# Designing a minibinder against an Aquimarina DUF4251 protein

A phenylalanine on a short strand is the landmark of this site on the target, a DUF4251 domain-containing protein from Aquimarina. A helix lies to one side and polar loops to the other. Nothing here was measured: all structures and outcomes are computer predictions.

Target: MNYLFKLLIISSFIGVVSCKSSEVTNQKKADQFVKLQELIESKSYQIDINAIYPFNTAATTQVLNNILFQTGNSAARIDVRGNGNYIKISDDKVKANLAFFGERQISGNYGRTDGGIQLDDSVQKYTVTKNDKKKTLSIKFNANDGIENFSVTIIASINMRVSIGVNSSHLNRISYDGTIETLEEGFNDL

Starting binder, 66 residues: MPRVRITPSGSLDLYYDGKLIVFSFPSKEIFRRQIKDLAKALIKVIDDEELKKELIEAVKEFRKKQ

Folding the sequences together gives this model.
């Protein structure tokens, strides 16, 4: 009885120190989450892409591993920081220029002049979902490049990092990661 | 019928084994720096000699115009 009671008291003191440290950290995370929400709700943001995560086949895996091994990259993750990959959102409009490494359906490539993902369109079915427990925001929308429809999912975290999934009926799924920030002035000067 | 296409925007499109395999880079400059090594790697995995010739010719034409 006394040892069990002393153990409960010791756990309570450890809990108090942990609670105080957790409460300061939780408040900082809550403040960061509000900032993230404000950025996303402004509908004026850009994502600079840091890495590409191709869905590889045997053929593309062999090629990408052969090329990228010398650079410290791999077919599982390709670092593209500073290479002009982006997603920009302004109100109901999206502009995107994304590298693509993977397979496309031949039937879906008719009339296409570029195998990459280039968007300059109005977003459709734009939704934002909060996860209060994880402190993340999920952004989902569709956009069309004039030939095919893309489904885009963006998971944003309080450290301003994002993970991005892009799907269509005509390409293998591809993922990216990047950093979200306020939209640069150049987008509005088009 | 050409099975290799290099786009003006910096993509290599390969029709191989009934599939379209795409290597699209975000800019022509990045593509220009990578195309030789990309072609070398593709030649190692392609077992169709006519396709290898098509690839080599397409890359030569692209680099010649640069």
């Amino acid at each position: 009885m006394n040892y069990l009671f002393k153990l409960l008291i010791i756990s309570s003191f450890i809990g108090v120190v942990s609670c105080k440290s957790s409460e300061v950290t939780n408040q900082k995370k809550a403040d960061q989450f509000v900032k993230l929400q404000e950025l996303i709700e402004s509908k004026s943001y850009q994502i600079d892409i840091n890495a590409i995560y191709p869905f590889n086949t045997a053929a593309t895996t062999q090629v990408l591993n052969n090329i990228l091994f010398q650079t410290g990259n791999s077919a599982a993750r390709i670092d593209v920081r500073g290479n002009g990959n982006y997603i920009k959102i302004s109100d109901d409009k999206v502009k995107a220029n994304l590298a693509f490494f993977g397979e496309r359906q031949i039937s879906g490539n008719y009339g296409r002049t570029d195998g990459g993902i280039q968007l300059d369109d109005s977003v459709q079915k734009y939704t934002v979902t909060k996860n209060d427990k994880k402190k993340t925001l999920s952004i989902k929308f569709n956009a069309n490049d004039g030939i095919e429809n893309f489904s885009v999912t963006i998971i944003a975290s309080i450290n301003m990092r994002v993970s991005i999934g892009v799907n269509s009926s005509h390409l293998n799924r591809i993922s990216y990661d990047g950093t979200i920030e306020t939209l640069e002035e150049g987008f509005n000067d088009l | 019928m050409p099975r290799v296409r290099i786009t003006p925007s910096g993509s290599l499109d390969l029709y191989y084994d009934g599939k379209l395999i795409v290597f699209s880079f975000p800019s022509k400059e990045i593509f220009r720096r990578q195309i030789k090594d990309l072609a070398k790697a593709l030649i190692k995995v392609i077992d169709d000699e006519e396709l290898k010739k098509e690839l080599i010719e397409a890359v030569k034409e692209f680099r010649k115009k640069q």

The binder's third strand paired with the target's Phe100 to Arg104 stretch, which includes the landmark Phe101, while its helix lay against the target's Val63 and Ile67. Each candidate was made from the running best and compared with it. Below, residues numbered up to 45 are the binder's, and higher numbers are the target's.

## The paired strand and the helix beside it

The first candidate was F23D+Q34N+L38F. The binder's Phe23 had rested on the target's Val63, Leu64 and Phe101, Leu38 had packed on Ile67, and Gln34 had grazed it. These mutations, when placed in the running best, shifted predicted binding unfavorably. No reliable complex emerged. Burying a charged aspartate among hydrophobic side chains is a likely cause, though the other mutations may have contributed.

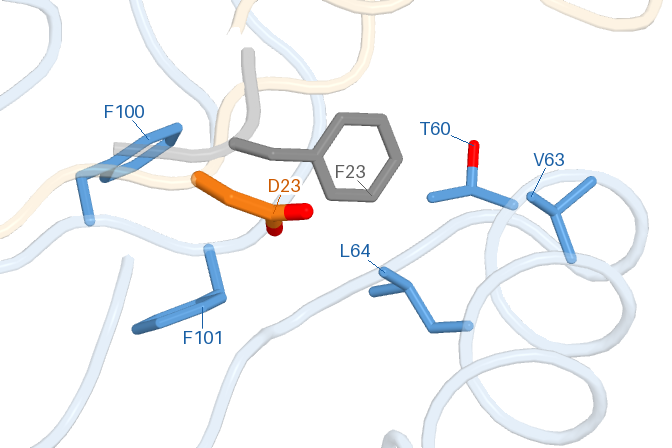
F23D near the target's Val63, Leu64 and Phe101, with the old side chain gray, the new one orange and target residues blue. Only one of the repeated predictions is pictured each time, with dashes for its possible hydrogen bonds; the text follows the consensus of the predictions, so the two can differ.

In F25Y+A41G, the original Phe25 had touched the target's Phe101, and Ala41 had met Val63 and Asn66. Predicted recognition of the target was better, and this variant became the running best. Tyr25 kept the aromatic contact, while Gly41 only brushed Asn66 and Ile67. Losing a methyl group may have let the helices settle differently, but the contacts offered no clear explanation.

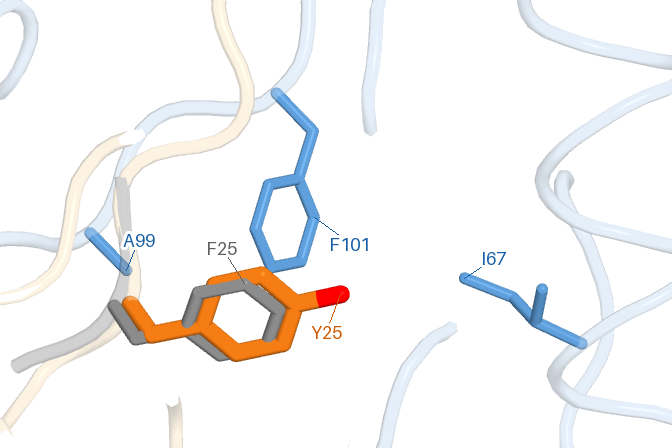
F25Y with the target's Ile67, Ala99 and Phe101.

L20F replaced a leucine that lay against the target's Arg104, Ile106 and Asn109 and shared a backbone hydrogen bond with Arg104. The modelled interaction suffered greatly. Phe20 kept that bond but packed only on Ile106, and contacts appeared elsewhere, including Phe23 with Ile67. The rigid ring may have fitted poorly and nudged the binder out of position.

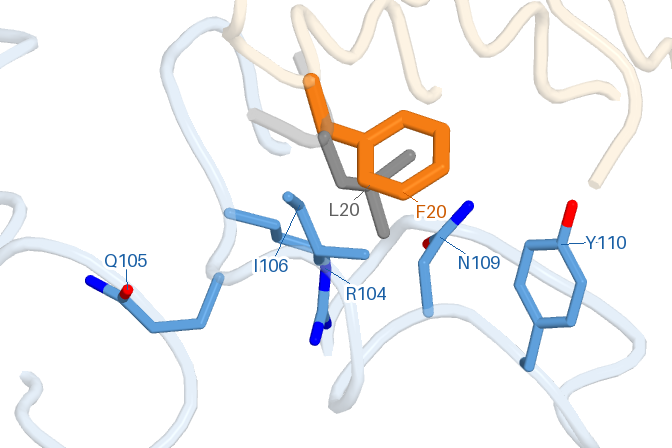
L20F among the target's Arg104, Ile106 and Asn109.

F23W+Y25F+P26L altered both aromatics touching the target's Phe101, along with a proline that met Asn85 and Ala99 and hydrogen-bonded through its backbone to Asn97. The trio shifted computed binding unfavorably. Trp23 reached Phe101 but lost Val63 and Leu64, and Phe25 stayed on Phe101. Leu26 packed on Asn97, Leu98 and Ala99 without the hydrogen bond. Either an oversized tryptophan or the missing proline could have been responsible.

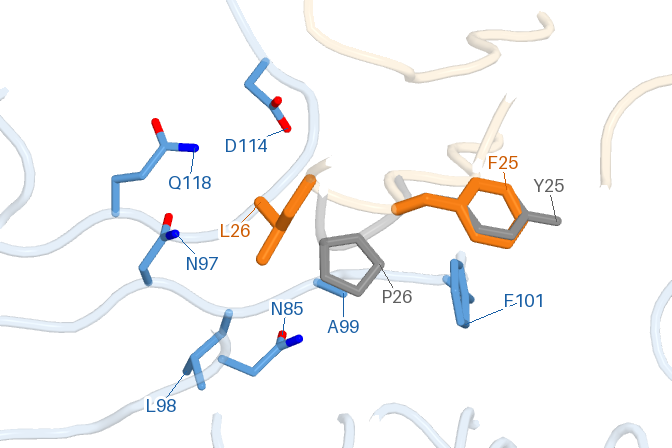
P26L and Y25F near the target's Asn97, Leu98, Ala99 and Phe101.

Next came Y15M+S24P. Tyr15 had packed on the target's Ile106 and hydrogen-bonded to Asn109. Ser24 had paired with the backbone of Phe100 and hydrogen-bonded to Asp114 and the backbone of Gly116. Predicted recognition was far poorer, with no dependable placement of the binder. Proline lacks a backbone NH and distorts strands, so it probably disrupted the pairing, although Met15 was not tested alone.

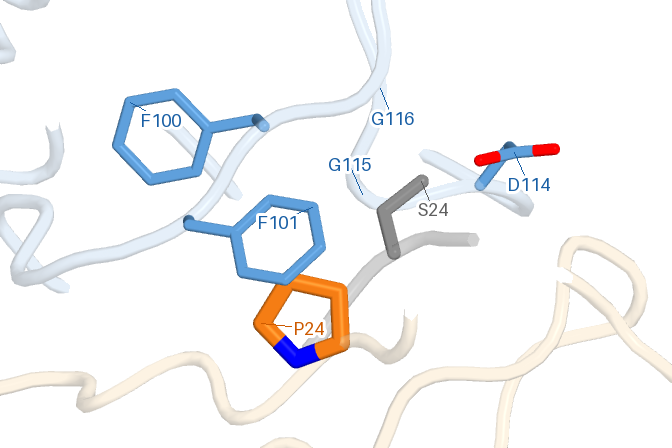
S24P beside the target's Phe100, Asp114 and Gly116.

Y16F+F23I+L38I involved Tyr16, which had no lasting target contact, Phe23 on the target's Val63, Leu64 and Phe101, and Leu38, by then only skimming Ile67. The modelled interaction benefited greatly, and all three mutations were carried forward. Phe16 still made no lasting contact, but Ile23 bridged Ile67 and Phe101, Ile38 packed on Ile67, and Asp37 gained Gln70. Isoleucine favors strands, and its compact shape may have allowed closer packing, though no single mutation could be credited.

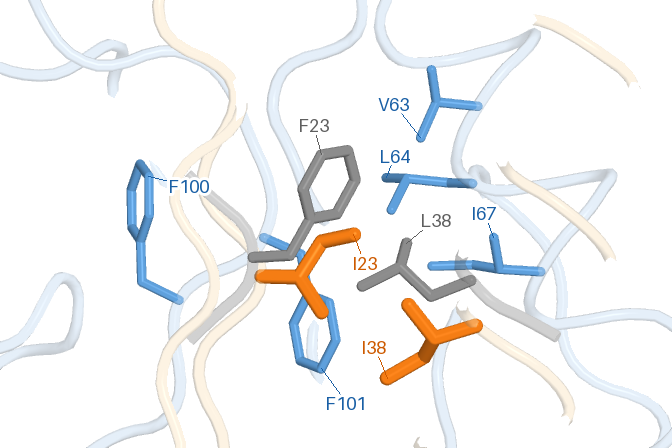
F23I and L38I near the target's Val63, Ile67 and Phe101.

## The ends of the strand and the Asp114 loop

L20Q+P26G changed both ends of the paired strand: Leu20, against the target's Arg104, Ile106 and Asn109, and Pro26, which touched Gly84, Asn85 and Ala99 and bonded to Asn97. The pair shifted predicted binding very unfavorably. The binder could not be placed with confidence. Lost hydrophobic packing and a looser backbone were both possible causes.

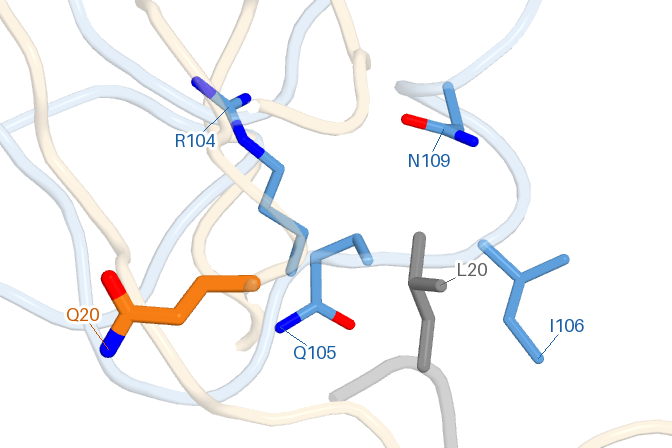
L20Q, laid onto the earlier design's pose, near the target's Arg104, Ile106 and Asn109.

In K19R+S24N, Lys19 had formed a salt bridge with the target's Glu103. Ser24 had sat against Phe100 and Gly115, hydrogen-bonding to Asp114 and the backbones of Phe100 and Gly116. Computed recognition was poorer. Arg19 preserved the salt bridge, while Asn24 pressed on Gly116 and lost its hydrogen bond there, suggesting that the larger side chain crowded the loop.

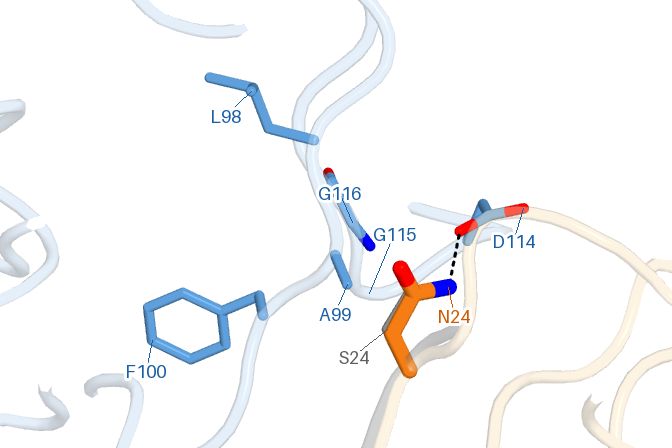
S24N with the target's Phe100, Asp114, Gly115 and Gly116.

D17K+L20Q combined a mutation at Asp17, which had no regular target contact, with replacement of the leucine on the target's Arg104, Ile106 and Asn109. The predicted interaction was essentially unaffected, and the running best stood. Lys17 hydrogen-bonded to Gln62, Gln20 kept only the backbone bond to Arg104, and Ser11 lost Asp114. Either the leucine's packing was dispensable or the new lysine compensated. Flexible glutamine may also fit more easily than a ring.

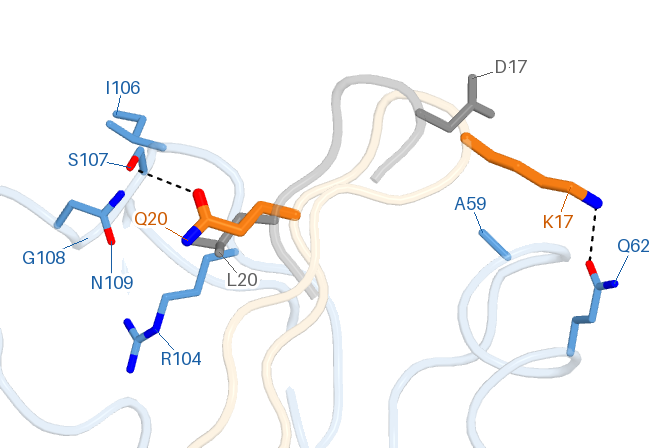
L20Q and D17K near the target's Gln62, Arg104 and Ile106.

P26G alone removed the ring that touched the target's Gly84, Asn85 and Ala99, beside the backbone bond to Asn97. In the running best, it shifted modelled binding very unfavorably. No credible pose remained, so this mutation could account for the L20Q+P26G result. Proline probably both held the strand's exit in shape and supplied packing, and glycine offers neither.

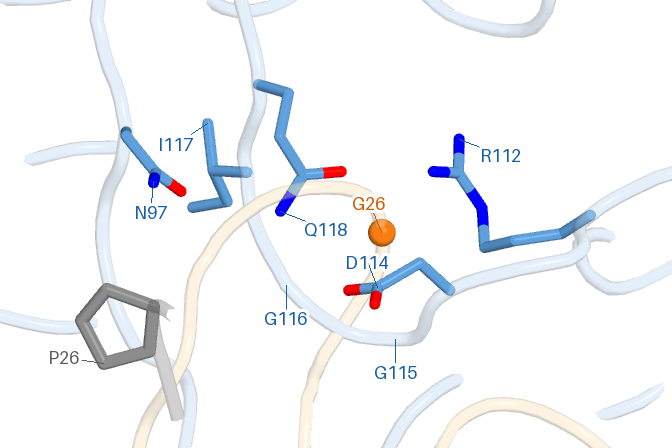
P26G, laid onto the earlier design's pose, with the target's Asn97 and Asp114 to Gln118.

S9D+S24N+P26G replaced two serines that hydrogen-bonded to the target's Asp114, plus the proline by Asn97. Predicted recognition was far poorer. Again the binder found no convincing position. Asp9 might repel Asp114, but P26G had produced this outcome by itself, so little could be learned about position 9.

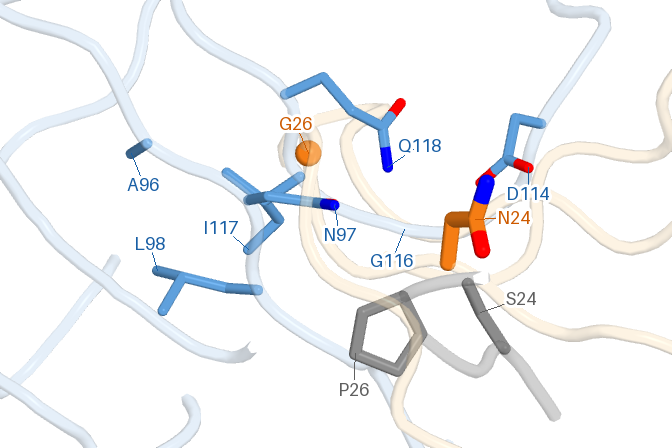
S24N and P26G, laid onto the earlier design's pose, near the target's Asn97, Asp114 and Gly116.

## The flanks of the interface

In T7S+I38E+V45T, Thr7 had leaned on the target's Thr113, Ile38 on Ile67, and Val45 on Gln62 and Asn66. The computed interaction suffered badly. Ser7 hydrogen-bonded to the backbone of Thr113, and Thr45 to Asn66, but Thr45 no longer reached Gln62 and Ser24 lost its bond to Asp114. Glu38 remained against Ile67. The new hydrogen bonds probably could not repay the cost of putting a charge on that hydrophobic surface.

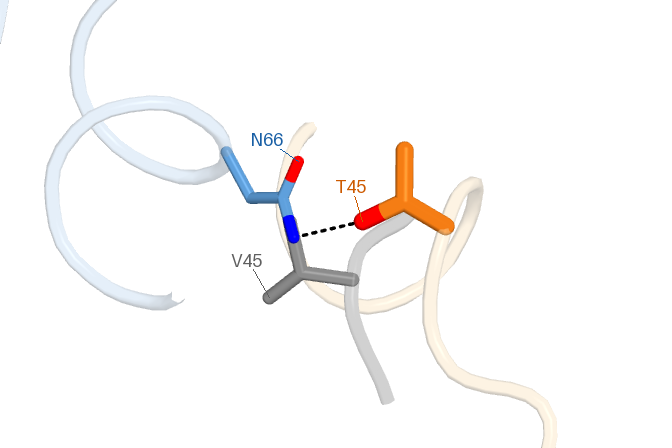
V45T beside the target's Asn66, with the old binder laid onto the new pose.

R5N+G18F changed an arginine that hydrogen-bonded to the backbone of the target's Arg112 and a loop glycine that scarcely met Ile106. Together they shifted expected binding very unfavorably. Asn5 held no consistent contact, and Phe18 still only skimmed Ile106. Ser24 lost its packing on Phe100, and Val45 lost Gln62. Glycine permits turns that other residues resist, so the binder's loop may have been strained.

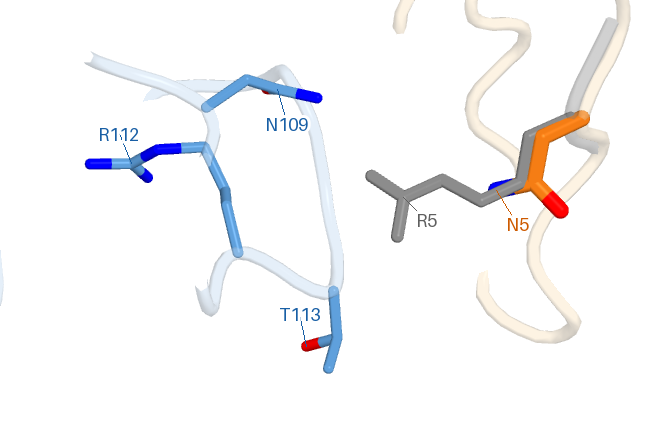
R5N near the target's Asn109, Arg112 and Thr113.

R5F replaced only the arginine bonded to the target's Arg112 backbone. Predicted recognition was intact, about level with the running best, and the mutation was not kept. Phe5 made no stable contact, Tyr15 lost Ile106, and Leu20 lost Ile106 and Asn109. The arginine's bond therefore seemed dispensable, which pointed toward G18F in the previous candidate without clearing Asn5.

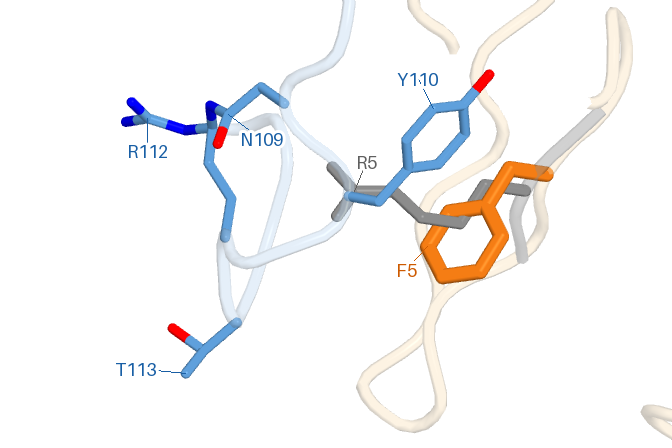
R5F near the target's Asn109, Tyr110 and Arg112.

## Around Phe100 and Ile67

S24N was tried by itself, at the serine bonded to the target's Phe100, Asp114 and Gly116. The modelled interaction suffered. Asn24 again traded the Gly116 hydrogen bond for packing, and Pro26 exchanged Ala99 for Asn83. This space appeared to suit a small hydroxyl, and S24N was enough to explain the decline with K19R+S24N.

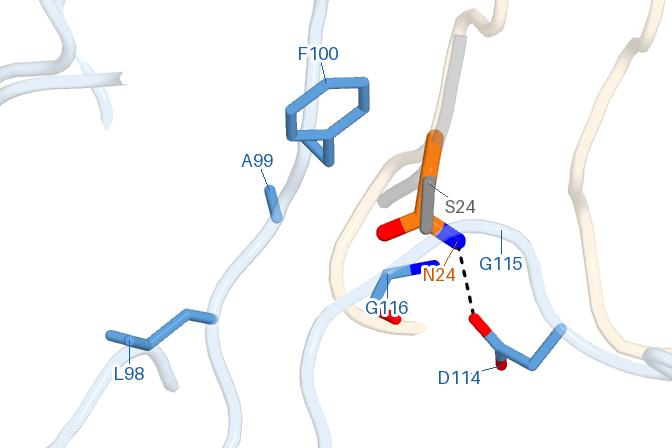
S24N between the target's Phe100 and Asp114 to Gly116.

I23M+L42G altered two residues on the target's Ile67, with Ile23 also touching Phe101. These mutations shifted predicted binding unfavorably. Met23 kept both contacts and added Leu64, but Gly42 left Ile67 and only brushed Gln70. Ser11 lost Asp114, and Leu20 lost its packing on Arg104. Glycine may have left a gap and weakened the helix, though methionine's flexibility could also have been costly.

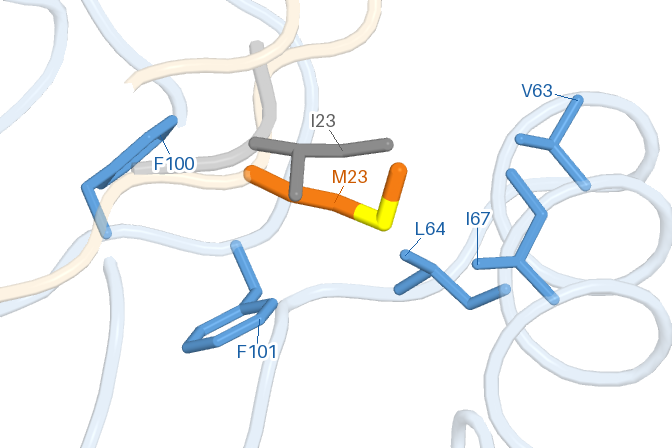
I23M among the target's Leu64, Ile67 and Phe101.

Q34R replaced a helix glutamine that only just reached the target's Thr71. Computed recognition was better, and this variant became the running best. Arg34 packed on Thr71 and hydrogen-bonded to the backbone of Ile67, although Pro26 lost Ala99. Arginine's length probably let it reach a free carbonyl near the end of the target's helix.

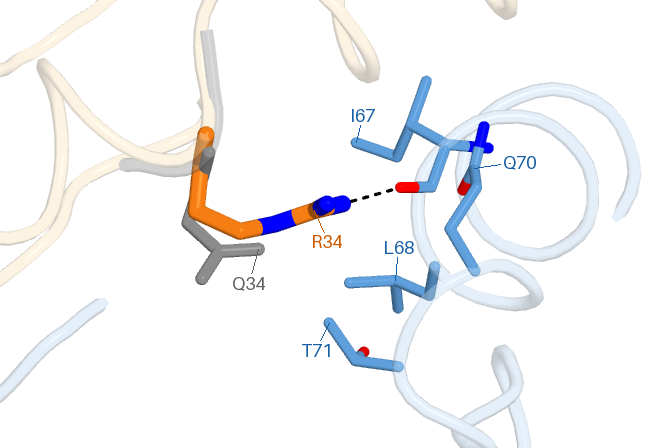
Q34R with the target's Ile67, Gln70 and Thr71.

## The whole interface

The best design overall carried Y16F+F23I+F25Y+Q34R+L38I+A41G. It was predicted to bind far better than the starting design, with a confidently modelled interface.

Final binder: MPRVRITPSGSLDLYFDGKLIVISYPSKEIFRRRIKDIAKGLIKVIDDEELKKELIEAVKEFRKKQ

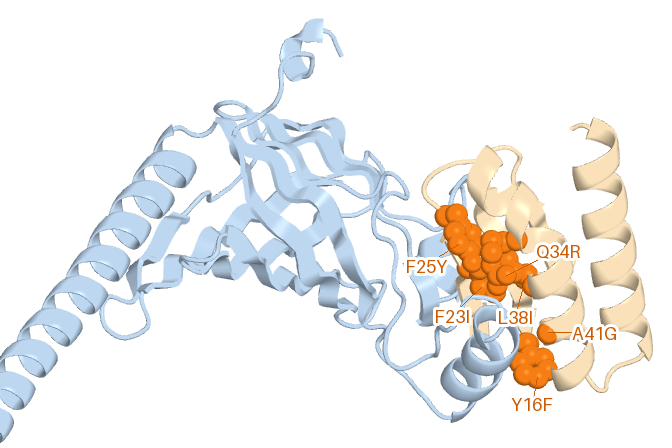
The final complex, with the target pale blue, the binder pale orange and side chains that differ from the start as orange spheres.

The predictions favor a binder strand whose backbone at positions 20, 22 and 24 pairs with the target's Arg104, Gly102 and Phe100. Position 24 suits a small serine that bonds to Asp114 and Gly116, and position 26 suits proline. The target's Ile67 and Phe101 appear to want hydrophobic cover, supplied by the binder's Ile23, Tyr25, Ile38 and Leu42, although these were only tested in combinations. An arginine at 34 adds a bond to the target's helix backbone.

The predictions argue against glycine at 26, asparagine at 24 and phenylalanine at 20. With less certainty, they also disfavor proline within the paired strand, acidic residues at 23 or 38, and replacing the glycine at 18. Positions 5 and 17 appear more forgiving, as does position 20 when its side chain is flexible.